The binder covers a surface of a BolA family transcriptional regulator from Gammaproteobacteria where a helix, a loop and a β-strand lie side by side. It is a nanobody (VHH) of 120 residues, numbered sequentially along the chain, like the target, rather than by an antibody scheme. All structures and effects on binding described here are computational predictions, not measurements.

Target sequence: MTKDQIRDLIQAGLPNAQVDVRGDDGQHFEAVVICPDFAGKMPIAQHRMVYATLGDKMGRDIHALQLTTRAAP

Starting nanobody sequence: QVKLQQSGGGLVQPGGSLRLSCAASESISSIIEGGWYRQAPGNQRELVATINDGDSTTYADSVKGRFTISRDNAKNTVYLQMNNLEPGDTAVYYCNLETLEYDGKYVLYWGQGTQVTVSS

Predicted complex (target, then binder):
Amino acid sequence: MTKDQIRDLIQAGLPNAQVDVRGDDGQHFEAVVICPDFAGKMPIAQHRMVYATLGDKMGRDIHALQLTTRAAP
Amino acid sequence: QVKLQQSGGGLVQPGGSLRLSCAASESISSIIEGGWYRQAPGNQRELVATINDGDSTTYADSVKGRFTISRDNAKNTVYLQMNNLEPGDTAVYYCNLETLEYDGKYVLYWGQGTQVTVSS
Repeated sequence: MTKDQIRDLIQAGLPNAQVDVRGDDGQHFEAVVICPDFAGKMPIAQHRMVYATLGDKMGRDIHALQLTTRAAP
Repeated sequence: QVKLQQSGGGLVQPGGSLRLSCAASESISSIIEGGWYRQAPGNQRELVATINDGDSTTYADSVKGRFTISRDNAKNTVYLQMNNLEPGDTAVYYCNLETLEYDGKYVLYWGQGTQVTVSS
């Protein structure tokens, strides 16, 4: 997968988010996801919301995902 | 680069036991959450067990009482002890680990899978 495909999947699943995805090796990716829907949630719950947008591509096309989540900029 | 190394799979008779291991390389500081998943041919990948950094666990109903997830933070390893194995447990088992890296960032890693086969 490409970083743009990952960004598009996250954005589709979290319409209110600002999403930045980096990755130049096709296997290890970094995502920064800023979404007001994260407000009041523990970090693990925020991460699970992002993982859910990617479905079963986690573990098949994405071997490692470094993730930063914030409720606001 | 950090990779997950899975081990402990193989062929076992019904009623037997296996212990799966899922170890991260030496570049992480701690495991926040670990999980085991399995996929048999023609099926969706299903959750088997999870453990968090407070040792709270969850199990699929089909494995409760037979499987035990545990962790060793000093070794960056999560284990799955599988007892009283049944043919229906035959699958490829995948681990994942959500880690806190030494640079303070959170990373979710997935293992490449290990085959478990339960047959007479």

In the starting model, CDR3 and the adjoining framework run along the target's strand, with backbone hydrogen bonds from binder Y106 to target L67, binder L108 to target L65 and binder W110 to target H63. Their side chains rest on the target's helix and loop: Y106 on H47, L108 on Y51 and M58, and W110 on M58 and G59. Between them, binder K105 touches target Q66, V107 touches target L65 and Q66, and Y109 touches target A64.

Binder E98 hydrogen-bonds to target H47 and Y51, and binder E33 forms a salt bridge with target R48. Framework R45 hydrogen-bonds to the backbone of target M58, though it lies near the like charge of target R60. Every mutation below is made in the binder, and each mutant is compared with the parent sequence, meaning the best design up to that point.

The mutant combining S29→R in CDR1 with N52→T and D55→G in CDR2 is predicted to be advantageous. None of these positions makes a stable contact with the target before or after, so the contacts do not explain the gain. A change in overall charge or loop conformation is possible, but no single mutation can be credited. This mutant becomes the parent sequence.

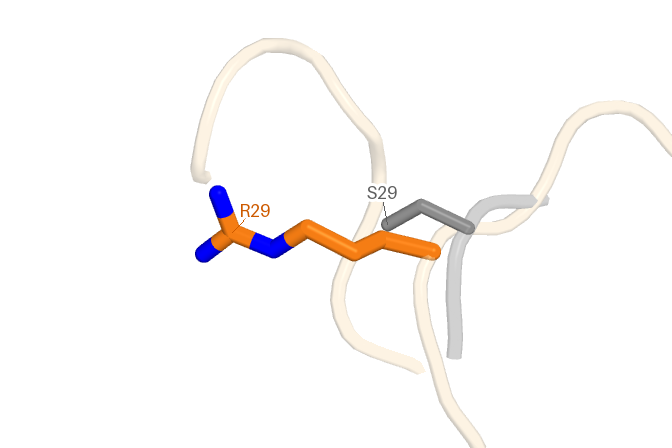
S29→R, with no target residue near enough to be drawn; in the close-ups, the old side chain is gray, the new one orange and target residues blue. The close-ups each come from a single predicted structure, whose polar contacts are dashed; only those that persist from model to model count as bonds in the text.

Introducing K105→Q, Y106→S and L108→Y into CDR3 is predicted to be severely damaging. The parent uses these positions to touch target Q66, H47, Y51 and M58, whereas the mutant cannot be placed reliably on the target. Serine removes the ring that lay against H47, and tyrosine puts a larger, more polar group where leucine fitted. Either could unsettle the neighboring backbone pairing, and the parent is retained.

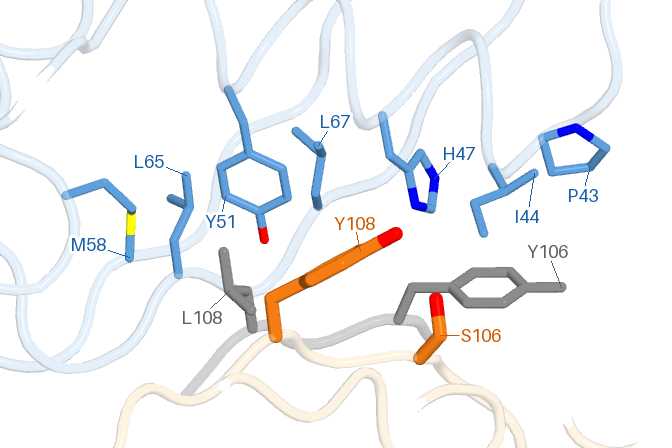
L108→Y and Y106→S with target P43, I44, H47, Y51, M58, L65 and L67.

On its own, Y106→I is predicted to be highly damaging. The tyrosine packs against target H47 while its backbone pairs with target L67, and with isoleucine no credible binding mode is found. Isoleucine is hydrophobic and generally suits β-strands, so those properties appear insufficient here. A flat ring probably covers the histidine better than a short, branched side chain can.

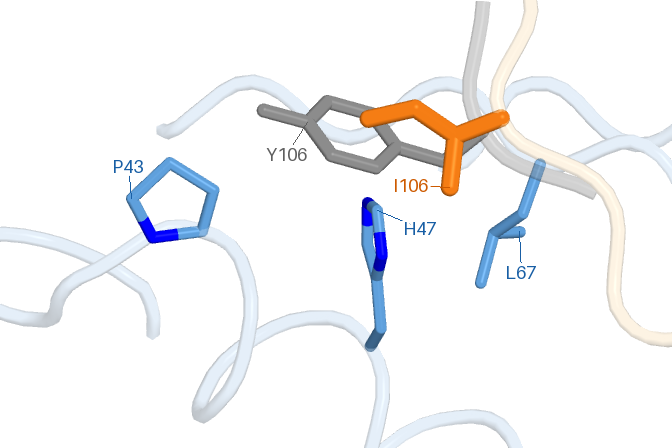
Y106→I beside target P43, H47 and L67.

A damaging effect is predicted for I32→L, Y106→F and V107→I together. In the parent, I32 of CDR1 only grazes target I44, Y106 lies on target H47 and V107 on target Q66. Although each substitution is conservative, the mutant has no dependable docked structure. Phenylalanine keeps the ring and lacks only the hydroxyl, but the accompanying mutations prevent the loss from being assigned to that group. None of them is kept.

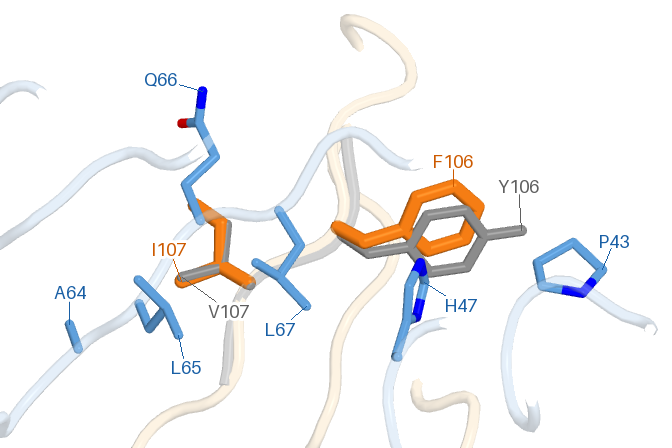
Y106→F and V107→I with target P43, H47 and A64 to L67.

The single mutation Y106→L is predicted to be strongly damaging. The model no longer settles on a complex, so neither the packing on target H47 nor the pairing with target L67 can be confirmed. Leucine branches farther from the backbone than isoleucine, yet it also fails to stand in for tyrosine. This suggests that the problem is the loss of tyrosine's features rather than the shape of one aliphatic replacement.

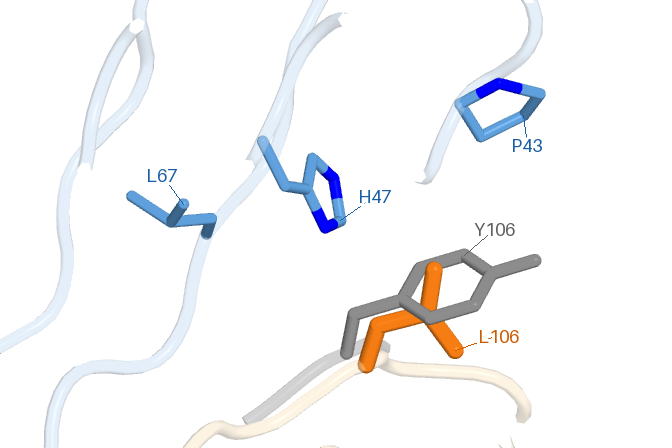
Y106→L next to target P43, H47 and L67.

For E98→L, K105→P and Y106→R, the combined effect is predicted to be severely damaging, and the binder's position becomes uncertain. Leucine cannot reproduce the hydrogen bonds from E98 to target H47 and Y51. Proline replaces the lysine that rested on target Q66 and constrains the backbone just before the paired segment, while arginine puts a flexible cation in place of the ring on H47. Any of these could contribute.

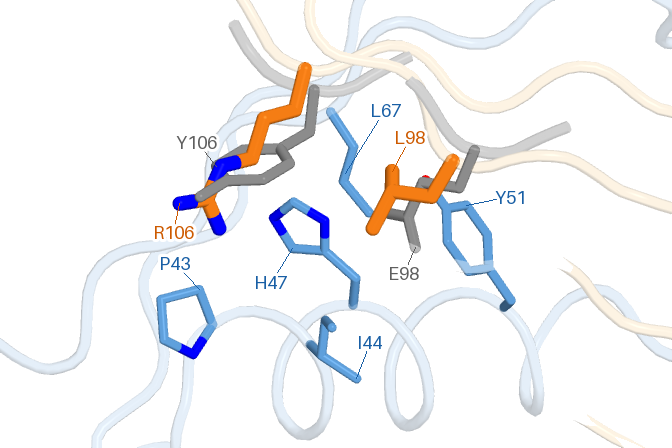
Y106→R and E98→L with target P43, I44, H47, Y51 and L67.

The mutant carrying K105→L, Y106→R and L108→D is predicted to be highly damaging. No reliable complex remains to show what replaces the contacts with target Q66, H47, Y51 and M58. Aspartate at 108 would bring a charge against the largely nonpolar surface of Y51 and M58, where shedding its water is likely to be costly. Y106 is lost as well, however, so that cost cannot be separated out.

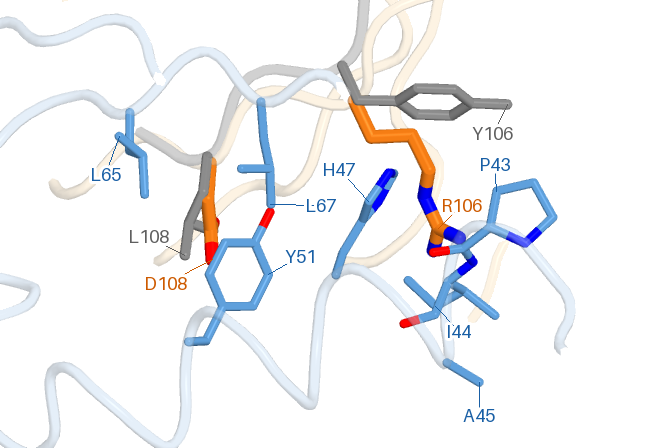
L108→D and Y106→R, overlaid on the parent's pose, with target P43, I44, A45, H47, Y51, L65 and L67.

Together, E33→F, T99→V and V107→T are predicted to be advantageous. Position 33 in CDR1 exchanges its salt bridge with target R48 for packing against the same residue, whose long side chain and flat guanidinium group can accommodate an aromatic ring. T107 keeps valine's contact with target Q66, adds a hydrogen bond to it and also touches target L65. Threonine has nearly the shape of valine, with a hydroxyl suited to a glutamine neighbor. Position 99 has no lasting target contact in either form. The individual contributions are unresolved, and all three mutations enter the parent sequence.

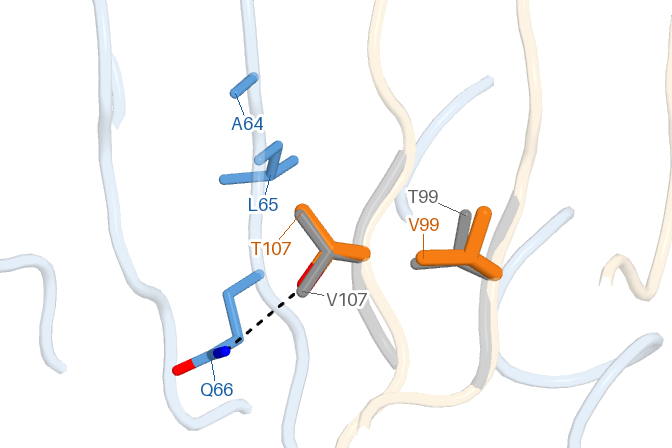
V107→T and T99→V with target A64, L65 and Q66.

Changing consecutive CDR3 residues with Y106→H, T107→W and L108→V is predicted to be very damaging, and leaves no well-defined complex. Histidine offers target H47 a smaller, more polar ring than tyrosine does. Tryptophan is far bulkier than the threonine that fitted against target L65 and Q66, and valine has less reach than leucine toward target Y51 and M58. The segment plausibly loses its fit on both faces.

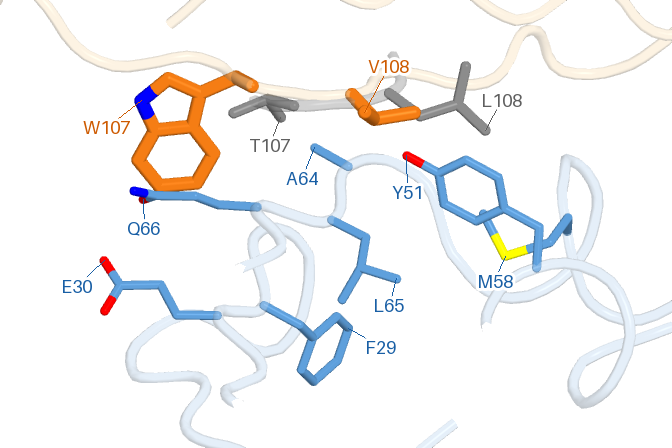
L108→V and T107→W with target F29, E30, Y51, M58, A64, L65 and Q66.

The combination I32→L, Y106→F and T107→S is predicted to be strongly damaging. The light touch on target I44 and the packing on target H47, L65 and Q66 give way to an unreliable placement. Serine retains a hydroxyl that might reach Q66, but lacks threonine's methyl group and its preference for strands. Since I32→L and Y106→F also occurred in an earlier unfavorable mutant, serine need not be the cause.

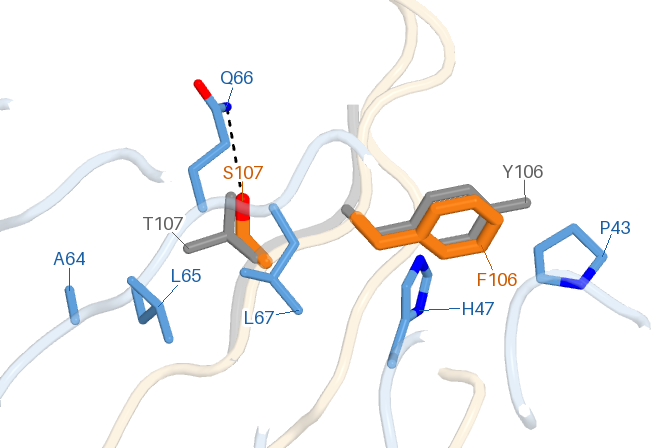
Y106→F and T107→S with target P43, H47 and A64 to L67.

With Y106→S, L108→W and Y109→N, the mutant is predicted to be severely damaging, and its orientation on the target is unresolved. It gives up the rings that lay on target H47 and A64, while placing a large indole where leucine met target Y51 and M58. Extra bulk at one position evidently does not make up for the other changes, and may itself be a liability.

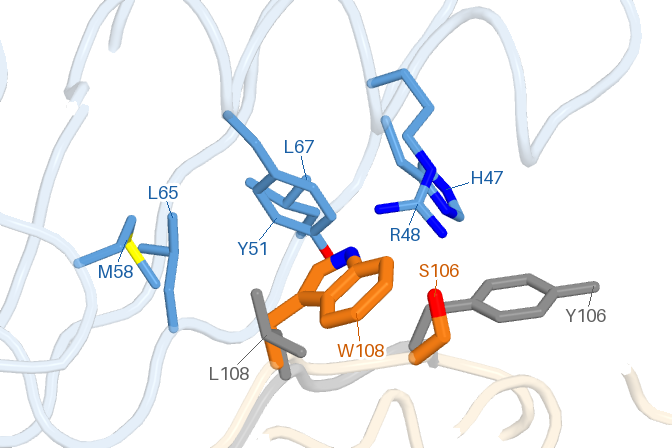
L108→W and Y106→S, superimposed on the parent's pose, with target H47, R48, Y51, M58, L65 and L67.

A highly damaging result is predicted for Y106→F, T107→I and L108→H. Isoleucine removes the hydroxyl that bonded to target Q66, histidine brings polar atoms to the patch formed by target Y51 and M58, and phenylalanine alters the ring on target H47. The model gives no trustworthy arrangement from which to judge these effects separately, and the parent sequence is unchanged.

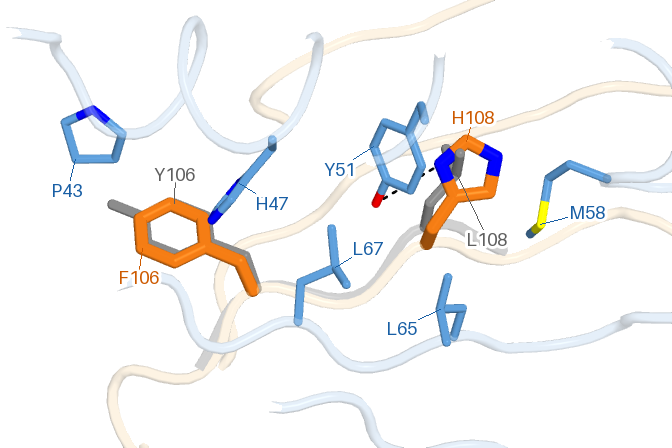
L108→H and Y106→F with target P43, H47, Y51, M58, L65 and L67.

In CDR2, the single mutation T52→D is predicted to be advantageous. Neither threonine nor aspartate makes a persistent contact with the target. The difference appears elsewhere, as binder F33 gains packing against target I44 and Y51, nonpolar partners that suit its ring. Aspartate may act indirectly by adjusting how the neighboring CDR1 sits, although that mechanism is an inference. D52 is carried forward.

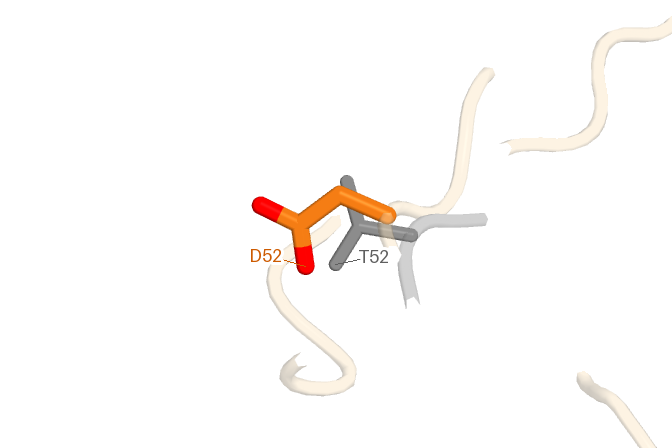
T52→D, with no target residue close enough to appear.

The set S30→K, E101→D and K105→R is predicted to be advantageous. Lysine at 105 only packed against target Q66, whereas arginine both packs and forms a hydrogen bond, which fits a guanidinium group donating to a glutamine amide. Position 101 skims Q66 before and after, and position 30 has no stable target contact. The new bond is the most visible explanation, but R105 is not tested alone. This mutant becomes the parent sequence.

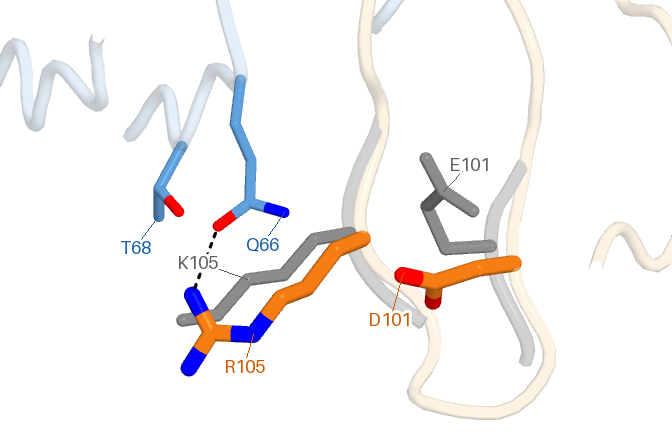
K105→R and E101→D near target Q66 and T68.

Applied to this parent, E98→F, R105→N and T107→S are predicted to be severely damaging, with no convincing complex formed. Phenylalanine cannot supply the hydrogen bonds that E98 makes to target H47 and Y51. Asparagine has much less reach than arginine toward target Q66, and serine trims T107, which in this parent packs on target L65 and Q66 without its earlier hydrogen bond. Y106 and L108 are intact, so they are apparently not sufficient to hold the interface.

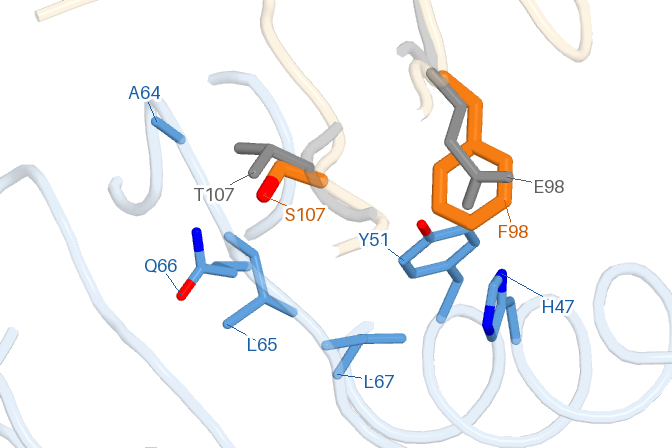
E98→F and T107→S, placed on the parent's pose, with target H47, Y51 and A64 to L67.

The mutations F33→I, R105→V and Y109→F are jointly predicted to be strongly damaging. Here the complex can still be examined. I33 loses the packing that phenylalanine made on target I44 and Y51, and V105 touches target Q66 but cannot hydrogen-bond through its side chain. F109 preserves the contact with target A64, and binder Y106 gains one with target P43. The losses at 33 and 105 are the likelier causes, though neither is isolated, and the mutant is not adopted.

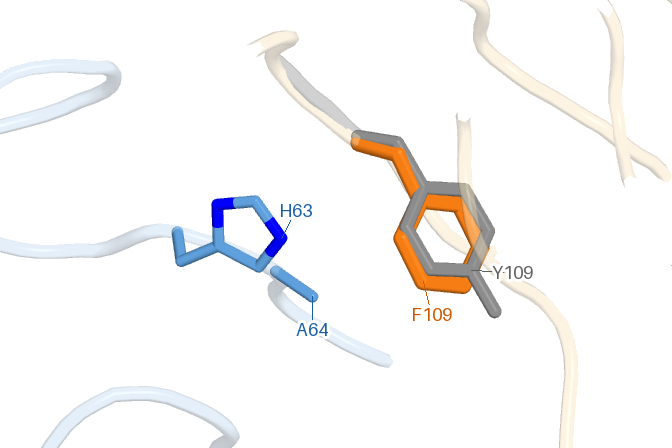
Y109→F beside target H63 and A64.

By itself, L108→W is predicted to be very damaging. Leucine packs on target Y51 and M58 while pairing its backbone with target L65, and tryptophan leaves the binder without a reliable placement. Because both residues are hydrophobic, size and shape are the probable reasons. The indole may be too large to fit while the backbones stay close enough to pair.

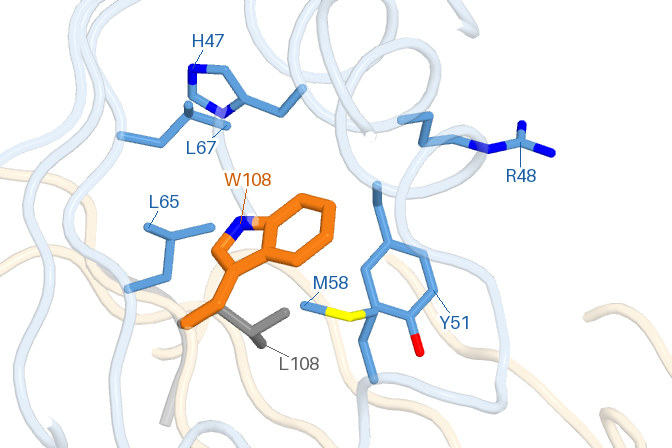
L108→W with target H47, R48, Y51, M58, L65 and L67.

The best design overall is the parent sequence established by S30→K, E101→D and K105→R. It also differs from the start by S29→R, E33→F, N52→D, D55→G, T99→V and V107→T. It is predicted to be a large improvement on the starting nanobody, and its interface is modelled with confidence.

Final nanobody sequence: QVKLQQSGGGLVQPGGSLRLSCAASESIRKIIFGGWYRQAPGNQRELVATIDDGGSTTYADSVKGRFTISRDNAKNTVYLQMNNLEPGDTAVYYCNLEVLDYDGRYTLYWGQGTQVTVSS

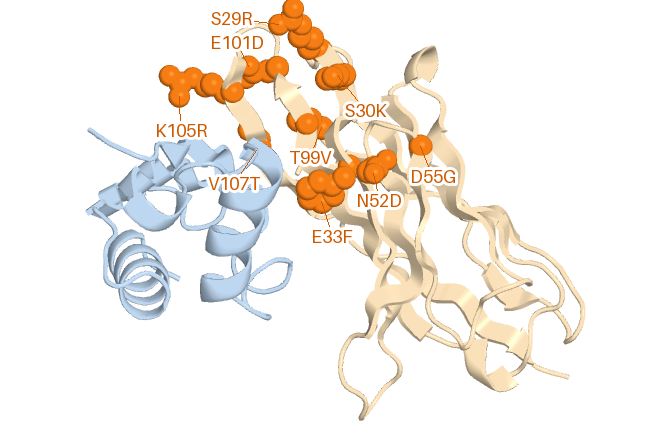
The final complex, with the target in pale blue, the binder in pale orange and side chains that differ from the start as orange spheres.

For this target, the predictions favor a binder whose Y106, L108 and W110 pair through their backbones with target L67, L65 and H63. The clearest side-chain preferences are tyrosine at 106, against target H47, and a moderately sized hydrophobic leucine at 108, against target Y51 and M58. Aliphatic replacements at 106 and tryptophan at 108 are unfavorable on their own. Every other substitution at these positions, even Y106→F, occurs only in unfavorable combinations and is best avoided.

Around this core, with less direct evidence, the models favor a hydrogen-bonding glutamate at 98 for target H47 and Y51, and an aromatic ring at 33 for target I44 and Y51, helped indirectly by aspartate at 52. Target Q66 is best met by a long hydrogen-bond donor at 105 and a small β-branched residue at 107, and target A64 by a ring at 109. Binder W110 and R45 hold the target's loop around M58 but are never varied. The predicted gains come from refining the edges of the interface and positions outside it while leaving E98, Y106 and L108 in place.